Side-chain swaps in an antibody Fv against an S4 domain-containing protein

The target, an RNA-binding S4 domain-containing protein from Alphaproteobacteria, has the sequence MRIDRFLFFIRLVKSRTLAQGIVAEGRIRIDGRRAAKPSEEVREGSVIALPLRGEVRVIRVLTLPKRRGPPAEARAHYDEIPANVSQENGGD

The starting binder is an antibody Fv with the sequence VH: EVQLLESGGGLVQPGGSLRLSCAASGFIVSDYIISWVRQAPGKGLEWVSAIPPGTDTTYYADSVKGRFTISRDNSKNTLYLQMNSLRAEDTAVYYCAKYDNFRYYWGQGTLVTVSS VL: DIQMTQSPSSLSASVGDRVTITCRASQSITFYVNWYQQKPGKAPKLLIYAASFLQSGVPSRFSGSGSGTDFTLTISSLQPEDFATYYCQQTFKPLRVTFGQGTKVEIK

The predicted pose of the binder on its target:
Amino acid sequence: MRIDRFLFFIRLVKSRTLAQGIVAEGRIRIDGRRAAKPSEEVREGSVIALPLRGEVRVIRVLTLPKRRGPPAEARAHYDEIPANVSQENGGD
Amino acid sequence: EVQLLESGGGLVQPGGSLRLSCAASGFIVSDYIISWVRQAPGKGLEWVSAIPPGTDTTYYADSVKGRFTISRDNSKNTLYLQMNSLRAEDTAVYYCAKYDNFRYYWGQGTLVTVSS
Amino acid sequence: DIQMTQSPSSLSASVGDRVTITCRASQSITFYVNWYQQKPGKAPKLLIYAASFLQSGVPSRFSGSGSGTDFTLTISSLQPEDFATYYCQQTFKPLRVTFGQGTKVEIK
């Protein structure tokens, strides 16, 4: 699944256009590697580091959404990794 | 408070069918990964099936593919496991479990015995 | 599928002993490992999640460590109530979780 669509479907970003912009700025990491394009693949188990509201958030993909669902459904597609754990695991 | 209550276990002959139910309270079943896990008498834990949030895409262990079907009824907040073509090796306690924030929340289990 | 190989299969130990149980994954699963205690006739009880986080209400004598492929559950001072079977579980693939085969801990 494309990273730009994923971020939109899980409600971490309000639009596909904004998701594409964030990826283009080079501030997204997928499995510790910088995402170069909005079309970069996200899969179950992917670890995504992204800047939101002045903080780096690290999430683990649990399942791939089929739609931009309600907030509770959207949140169920990922775990949020605590900052101390993500720092220990190499700057995700 | 999260609670999961399995039911529908019992004695069934080989080749028979049985439907297990998992009634959930304290959460909406369609918002979480829900799984069936079984344990044969004196044996370890074996994952059987899972259903992801917000979709009817289903996942199965190889040992049960084509015989078992996981589903849910959102109006009853209940998960089901339809078991067909049952075999003696399907004898086990069947648990349903909810995944949330790195953790499983387990039900009490229901016993299925497949014996002639 | 991600195989979880647990060792030993069983052990006997005395009250007060330090007990170590290991689990090896067939591929890197980073830190997505849970540890469970199970007593006869009961559902598994979560002890440790995400390799090293102690579940609320679990005694501090239980600890977990490891990352990548090798994981350890430690009981620092075995108590009589710790007689049980212990399982590791990978949650790296949460739609296809797998368990170790279990370790039976018997008190001498």
């Amino acid at each position: 699944m494309r990273i730009d669509r994923f971020l939109f479907f899980i409600r971490l970003v309000k639009s596909r256009t904004l998701a594409q912009g964030i990826v283009a700025e080079g501030r997204i990491r997928i499995d510790g590697r910088r995402a170069a394009k909005p079309s970069e693949e996200v899969r179950e188990g992917s670890v995504i580091a992204l800047p939101l509201r002045g903080e780096v958030r690290v999430i683990r993909v649990l399942t791939l959404p089929k739609r931009r669902g309600p907030p509770a459904e959207a949140r169920a597609h990922y775990d949020e990794i605590p900052a101390n754990v993500s720092q220990e695991n190499g700057g995700d | 408070e999260v609670q999961l209550l399995e039911s529908g276990g019992g004695l069934v002959q080989p080749g028979g069918s049985l439907r297990l139910s998992c009634a959930a309270s304290g959460f909406i079943v369609s918002d979480y990964i829900i799984s069936w896990v079984r344990q044969a008498p004196g044996k370890g834990l074996e994952w059987v099936s899972a259903i992801p949030p917000g979709t009817d895409t289903t996942y199965y262990a190889d040992s049960v593919k084509g015989r078992f079907t996981i589903s849910r009824d959102n109006s009853k907040n209940t998960l089901y496991l339809q078991m067909n073509s049952l075999r003696a090796e399907d004898t086990a306690v069947y648990y349903c479990a909810k995944y949330d924030n790195f953790r499983y929340y387990w039900g009490q289990g229901t016993l299925v015995t497949v014996s002639s | 599928d991600i195989q979880m190989t647990q060792s030993p299969s069983s052990l006997s130990a005395s009250v007060g002993d330090r007990v170590t149980i290991t689990c090896r994954a067939s591929q890197s699963i980073t830190f997505y490992v849970n540890w469970y205690q199970q007593k006869p006739g009961k559902a598994p009880k979560l002890l440790i999640y995400a390799a090293s986080f102690l579940q609320s209400g679990v005694p501090s004598r239980f600890s977990g460590s490891g990352s990548g492929t090798d994981f350890t559950l430690t009981i620092s001072s075995l108590q009589p109530e710790d007689f049980a079977t212990y399982y590791c579980q990978q949650t790296f693939k949460p739609l296809r979780v797998t368990f170790g085969q279990g370790t039976k801990v018997e008190i001498k």

Numbering is sequential along each chain; binder residues are marked heavy or light. All structures are models, and all outcomes are computed from them rather than measured. The site spans target strand residues R60 and D79, the loop bearing L62, T63 and K66, helical residues A72, A76 and H77, and a tail including I81 and V85.

The first step, light Y32P in CDR-L1, replaces a tyrosine resting against target R60. Relative to the starting design, the swap is likely neutral for binding, and it is set aside. Proline still touches R60, but the pose shifts: heavy N101 gains a hydrogen bond to the target's E80 backbone, while heavy I33 and light L95 leave T63. Such gains and losses may cancel.

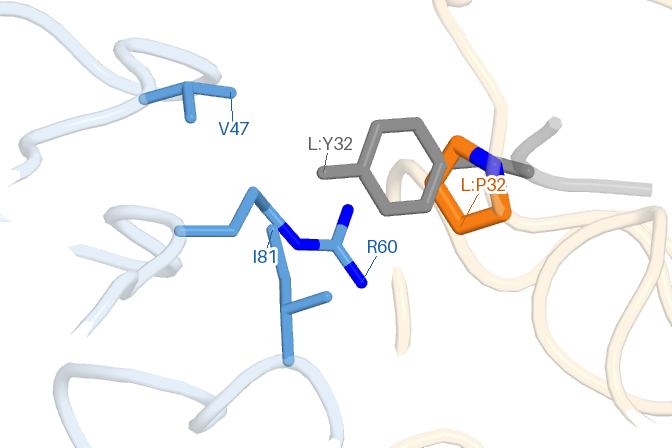
Light Y32P beside target V47, R60 and I81, with the old side chain gray, the new one orange and target residues blue. The close-ups each come from a single predicted structure, whose polar contacts are dashed; only those that persist from model to model count as bonds in the text.

The next step pairs heavy Y99F with light Y32K. Heavy Y99, in CDR-H3, hydrogen-bonds to target R60 and D79 and lies against L62; light Y32 touches R60. According to the prediction, the pair makes the binder far worse at holding the target. No reliable pose emerges. Phenylalanine lacks the bonding hydroxyl and lysine brings positive charge toward R60, so either could be responsible.

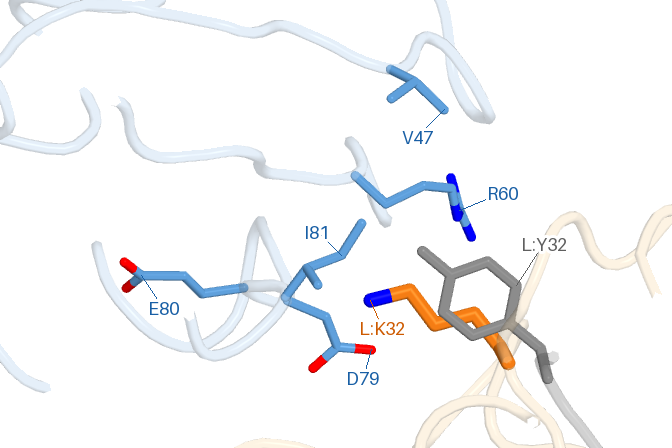
Light Y32K with target V47, R60, D79, E80 and I81.

The same two tyrosines, which share target R60, then undergo heavy Y99E and light Y32A. Predicted affinity falls steeply, and the model cannot place the binder with confidence. Glutamate may repel target D79 and alanine offers R60 little surface, though the effects cannot be separated.

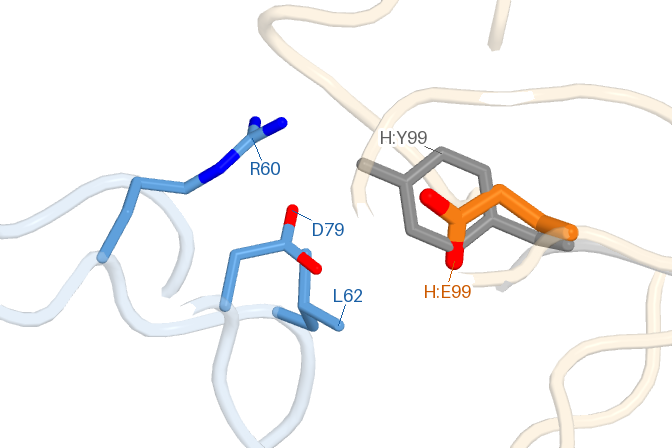
Heavy Y99E, laid onto the earlier design's pose, with target R60, L62 and D79.

Light F31M and light F53I replace two rings, the first (CDR-L1) against target I81, V85 and N89, the second (CDR-L2) against V85. Applied to this binder, they are predicted to be neutral and are not kept. Methionine retains I81 and V85, while isoleucine has no lasting contact. A flexible nonpolar side chain seems sufficient at light 31.

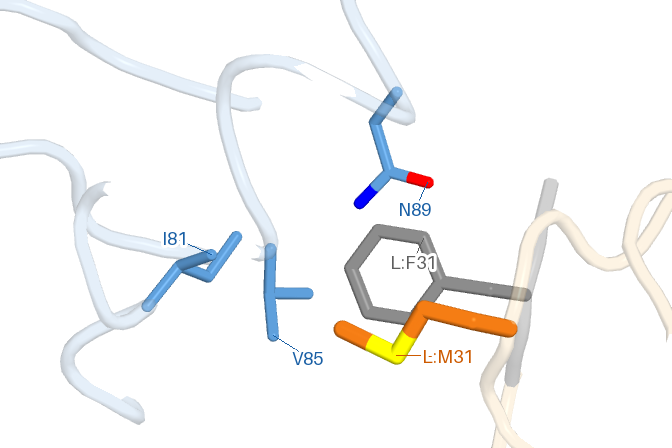
Light F31M with target I81, V85 and N89.

Heavy P53R alters a CDR-H2 proline nestled against target T63, A76 and H77. The swap is likely detrimental to binding relative to the running best, still the starting design. The pose becomes uncertain. A long, charged side chain may fit poorly here, and the loop may miss proline's rigidity.

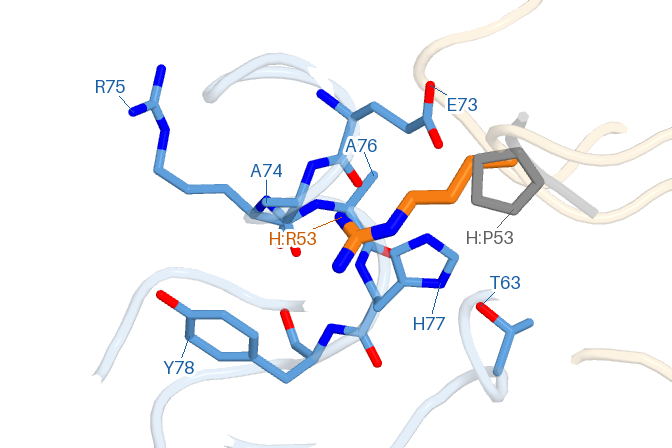
Heavy P53R, laid onto the earlier design's pose, with target T63, E73, A74, R75, A76, H77 and Y78.

Heavy N101V changes a CDR-H3 residue that only grazes target D79. By the prediction, the binder holds the target no better or worse, and the swap is dropped. Valine is equally marginal, which may explain the result. At target R60, light T91 loses a backbone hydrogen bond while light F92 gains packing.

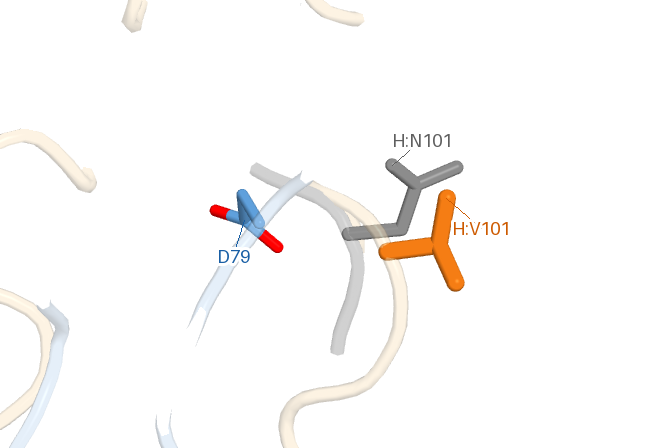
Heavy N101V with target D79.

Heavy D31Y and heavy T57D come next. The CDR-H1 aspartate touches target A72, and the CDR-H2 threonine just brushes K66. Modelled affinity rises sharply, and this design becomes the running best. Heavy Y31 covers both A72 and E73, and heavy Y32 gains A76, while heavy D57 has no consistent partner in this model. Replacing an acid near E73 with a broad ring plausibly helps, but this step cannot divide the credit.

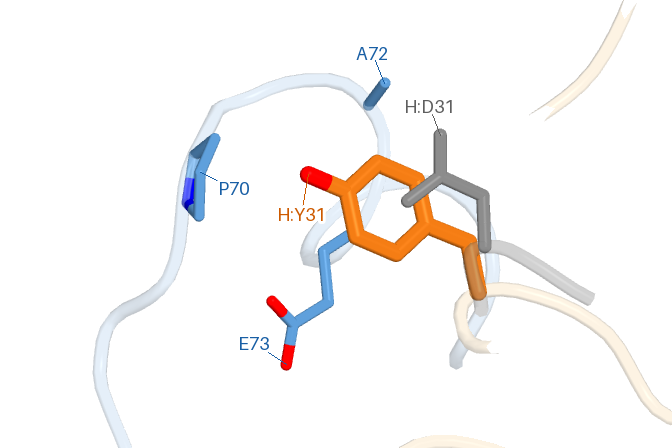
Heavy D31Y with target P70, A72 and E73.

Heavy Y31D then removes that ring from target A72 and E73, while light F53N replaces a phenylalanine now against P82 and V85. Together they are predicted to be detrimental to binding. The aspartate touches only A72, heavy Y32 loses A76, and the asparagine scarcely reaches V85. This fits a useful role for heavy Y31, although the light swap may share the cost.

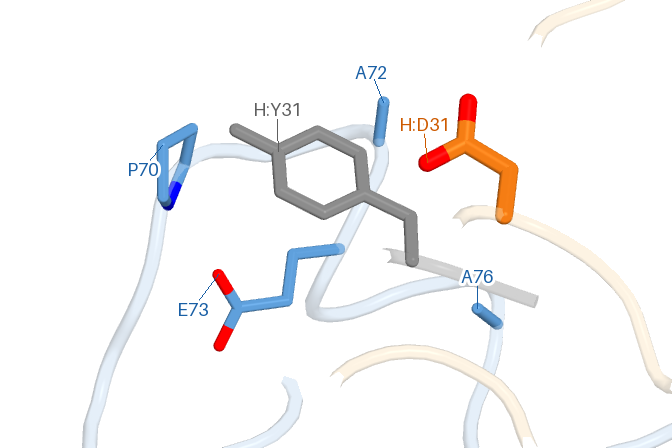
Heavy Y31D with target P70, A72, E73 and A76.

Heavy Y99R replaces the tyrosine that, in the running best, lies against target L62 and hydrogen-bonds to D79. The swap is likely to be strongly beneficial for binding, and it is carried forward. Arginine keeps L62 and forms a salt bridge with D79, while light Y32 gains a hydrogen bond to D79, although heavy Y32 and F102 lose some packing. Charge pairing probably drives the gain. Tyrosine and arginine can both donate hydrogen bonds to D79, which the phenylalanine and glutamate side chains tried earlier cannot.

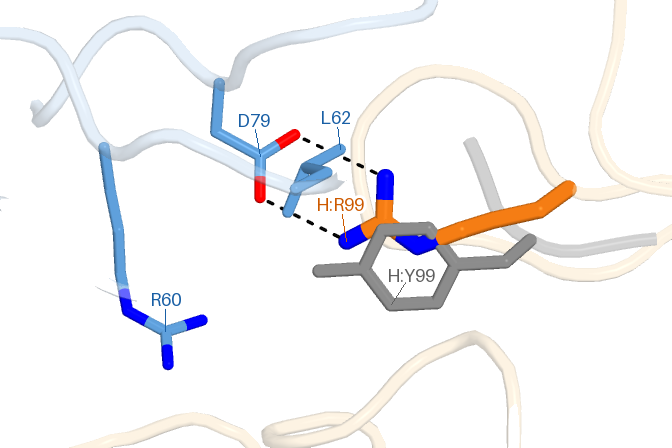
Heavy Y99R with target R60, L62 and D79.

Heavy N101Q lengthens an asparagine that now has no stable target contact. The prediction leaves the binder's hold about the same, so the running best stands. Glutamine reaches toward target R75 and D79, apparently too lightly to matter.

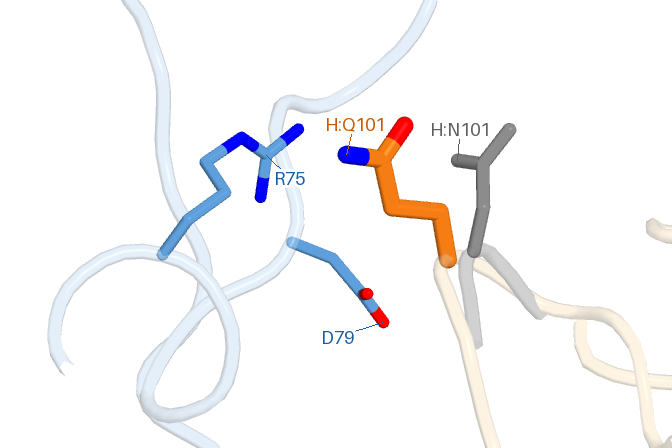
Heavy N101Q with target R75 and D79.

Light F53I, now tried alone, replaces a ring that only skims target P82. Computed affinity holds steady, and the swap is not retained. Isoleucine makes no regular contact, suggesting that this ring contributes little.

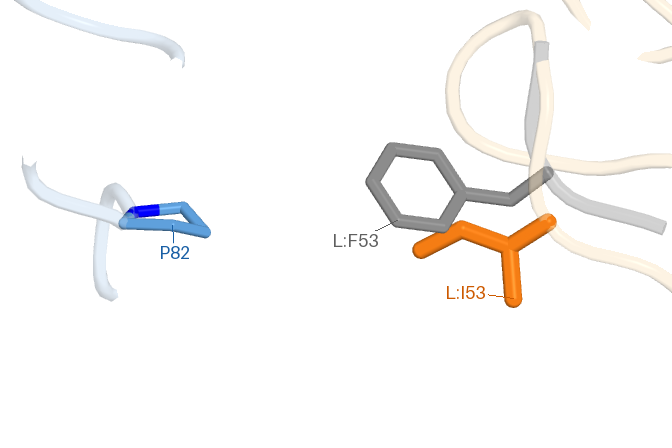
Light F53I with target P82.

Heavy T55S is then combined with heavy N101Q. The CDR-H2 threonine lightly touches target K66, and the asparagine has no settled partner. The pair is predicted to be beneficial and gives a new running best. Serine packs against K66 and glutamine against R75. Since heavy N101Q alone was neutral, the gain presumably needs the serine, by itself or in combination. Losing a methyl group may let the loop settle closer to K66.

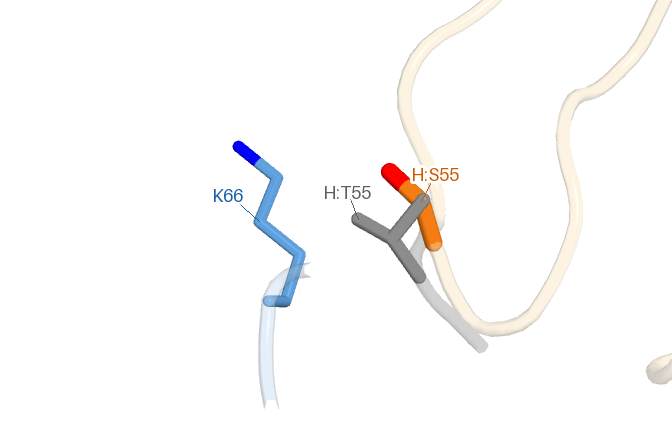
Heavy T55S with target K66.

Heavy P53S and light F53L replace the proline against target T63, A76 and H77 and the ring against P82. Relative to the running best, they are likely very detrimental to binding. Serine loses T63 and only brushes E73, A76 and H77, while leucine hardly meets V85. Because light 53 tolerated isoleucine, losing the proline is the likelier cause, though it is not isolated.

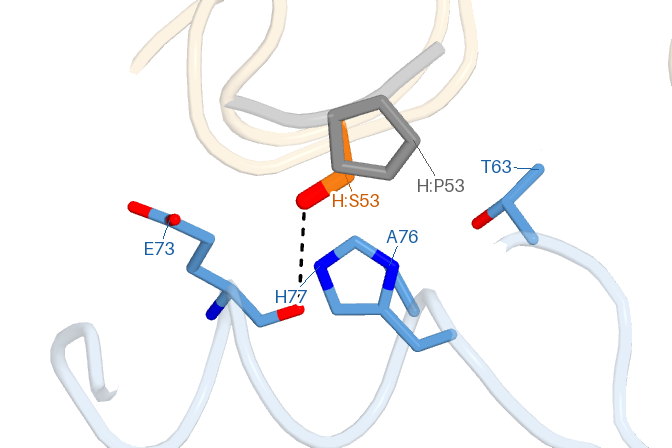
Heavy P53S with target T63, E73, A76 and H77.

Heavy I33L alters a CDR-H1 side chain resting on target T63. According to the prediction, the binder holds the target about as well, and isoleucine stays. Leucine's contact with T63 is fainter, but its similar size and nonpolar character seem adequate.

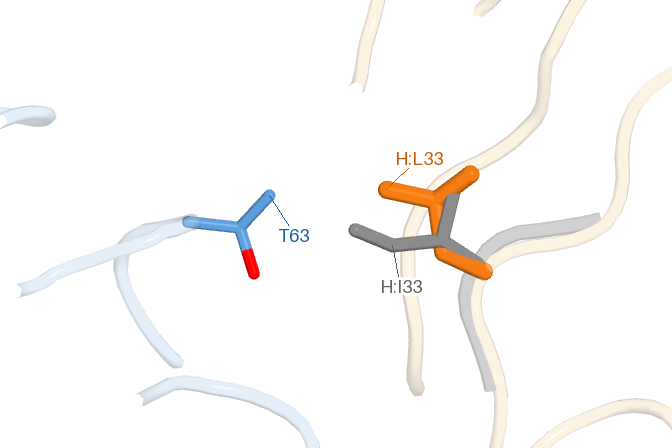
Heavy I33L with target T63.

Heavy P53L and heavy S55E change the proline against target T63, A76 and H77 and the serine against K66. Predicted affinity falls sharply, and neither is kept. Leucine retains A76 and H77 but not T63, and glutamate touches K66 without forming a salt bridge. Heavy D57 loses the salt bridge it has with K66 in the running best, heavy I33 leaves T63, and heavy Y31 leaves P70. Either larger side chain could be displacing CDR-H2.

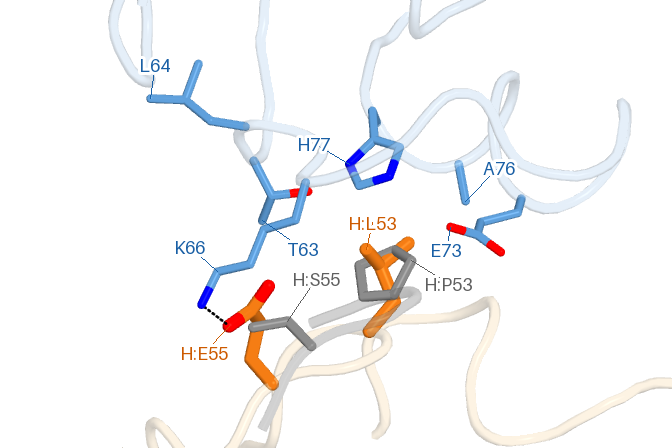
Heavy P53L and heavy S55E with target T63, L64, K66, E73, A76 and H77.

The best design overall carries heavy D31Y, T55S, T57D, Y99R and N101Q, with the light chain unchanged. Its interface is modelled with confidence, and it is predicted to bind far better than the starting design.

Its sequence is VH: EVQLLESGGGLVQPGGSLRLSCAASGFIVSYYIISWVRQAPGKGLEWVSAIPPGSDDTYYADSVKGRFTISRDNSKNTLYLQMNSLRAEDTAVYYCAKRDQFRYYWGQGTLVTVSS VL: DIQMTQSPSSLSASVGDRVTITCRASQSITFYVNWYQQKPGKAPKLLIYAASFLQSGVPSRFSGSGSGTDFTLTISSLQPEDFATYYCQQTFKPLRVTFGQGTKVEIK

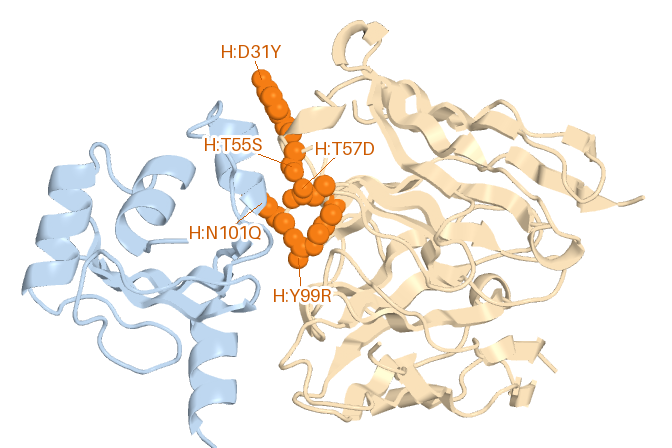
The final complex, with the target pale blue, the binder pale orange and side chains that differ from the start as orange spheres.

The predictions favor, most clearly, an arginine at heavy 99 that pairs with target D79 and lies along L62. They favor proline at heavy 53 against T63, A76 and H77, since every design without it fares worse. On the evidence of paired swaps, they also favor an aromatic ring at heavy 31 over P70, A72 and E73, and a small serine at heavy 55 with an aspartate at heavy 57 around K66. Light Y32 and F92 support the interface at R60, and nonpolar side chains at heavy 33 and light 31 suit T63 and the I81–V85 patch. Light 53 and heavy 101 appear more permissive. The changes to avoid are replacing heavy P53 and, more tentatively, placing an acid at heavy 31, 55 or 99 or leaving heavy 99 unable to donate a hydrogen bond to D79.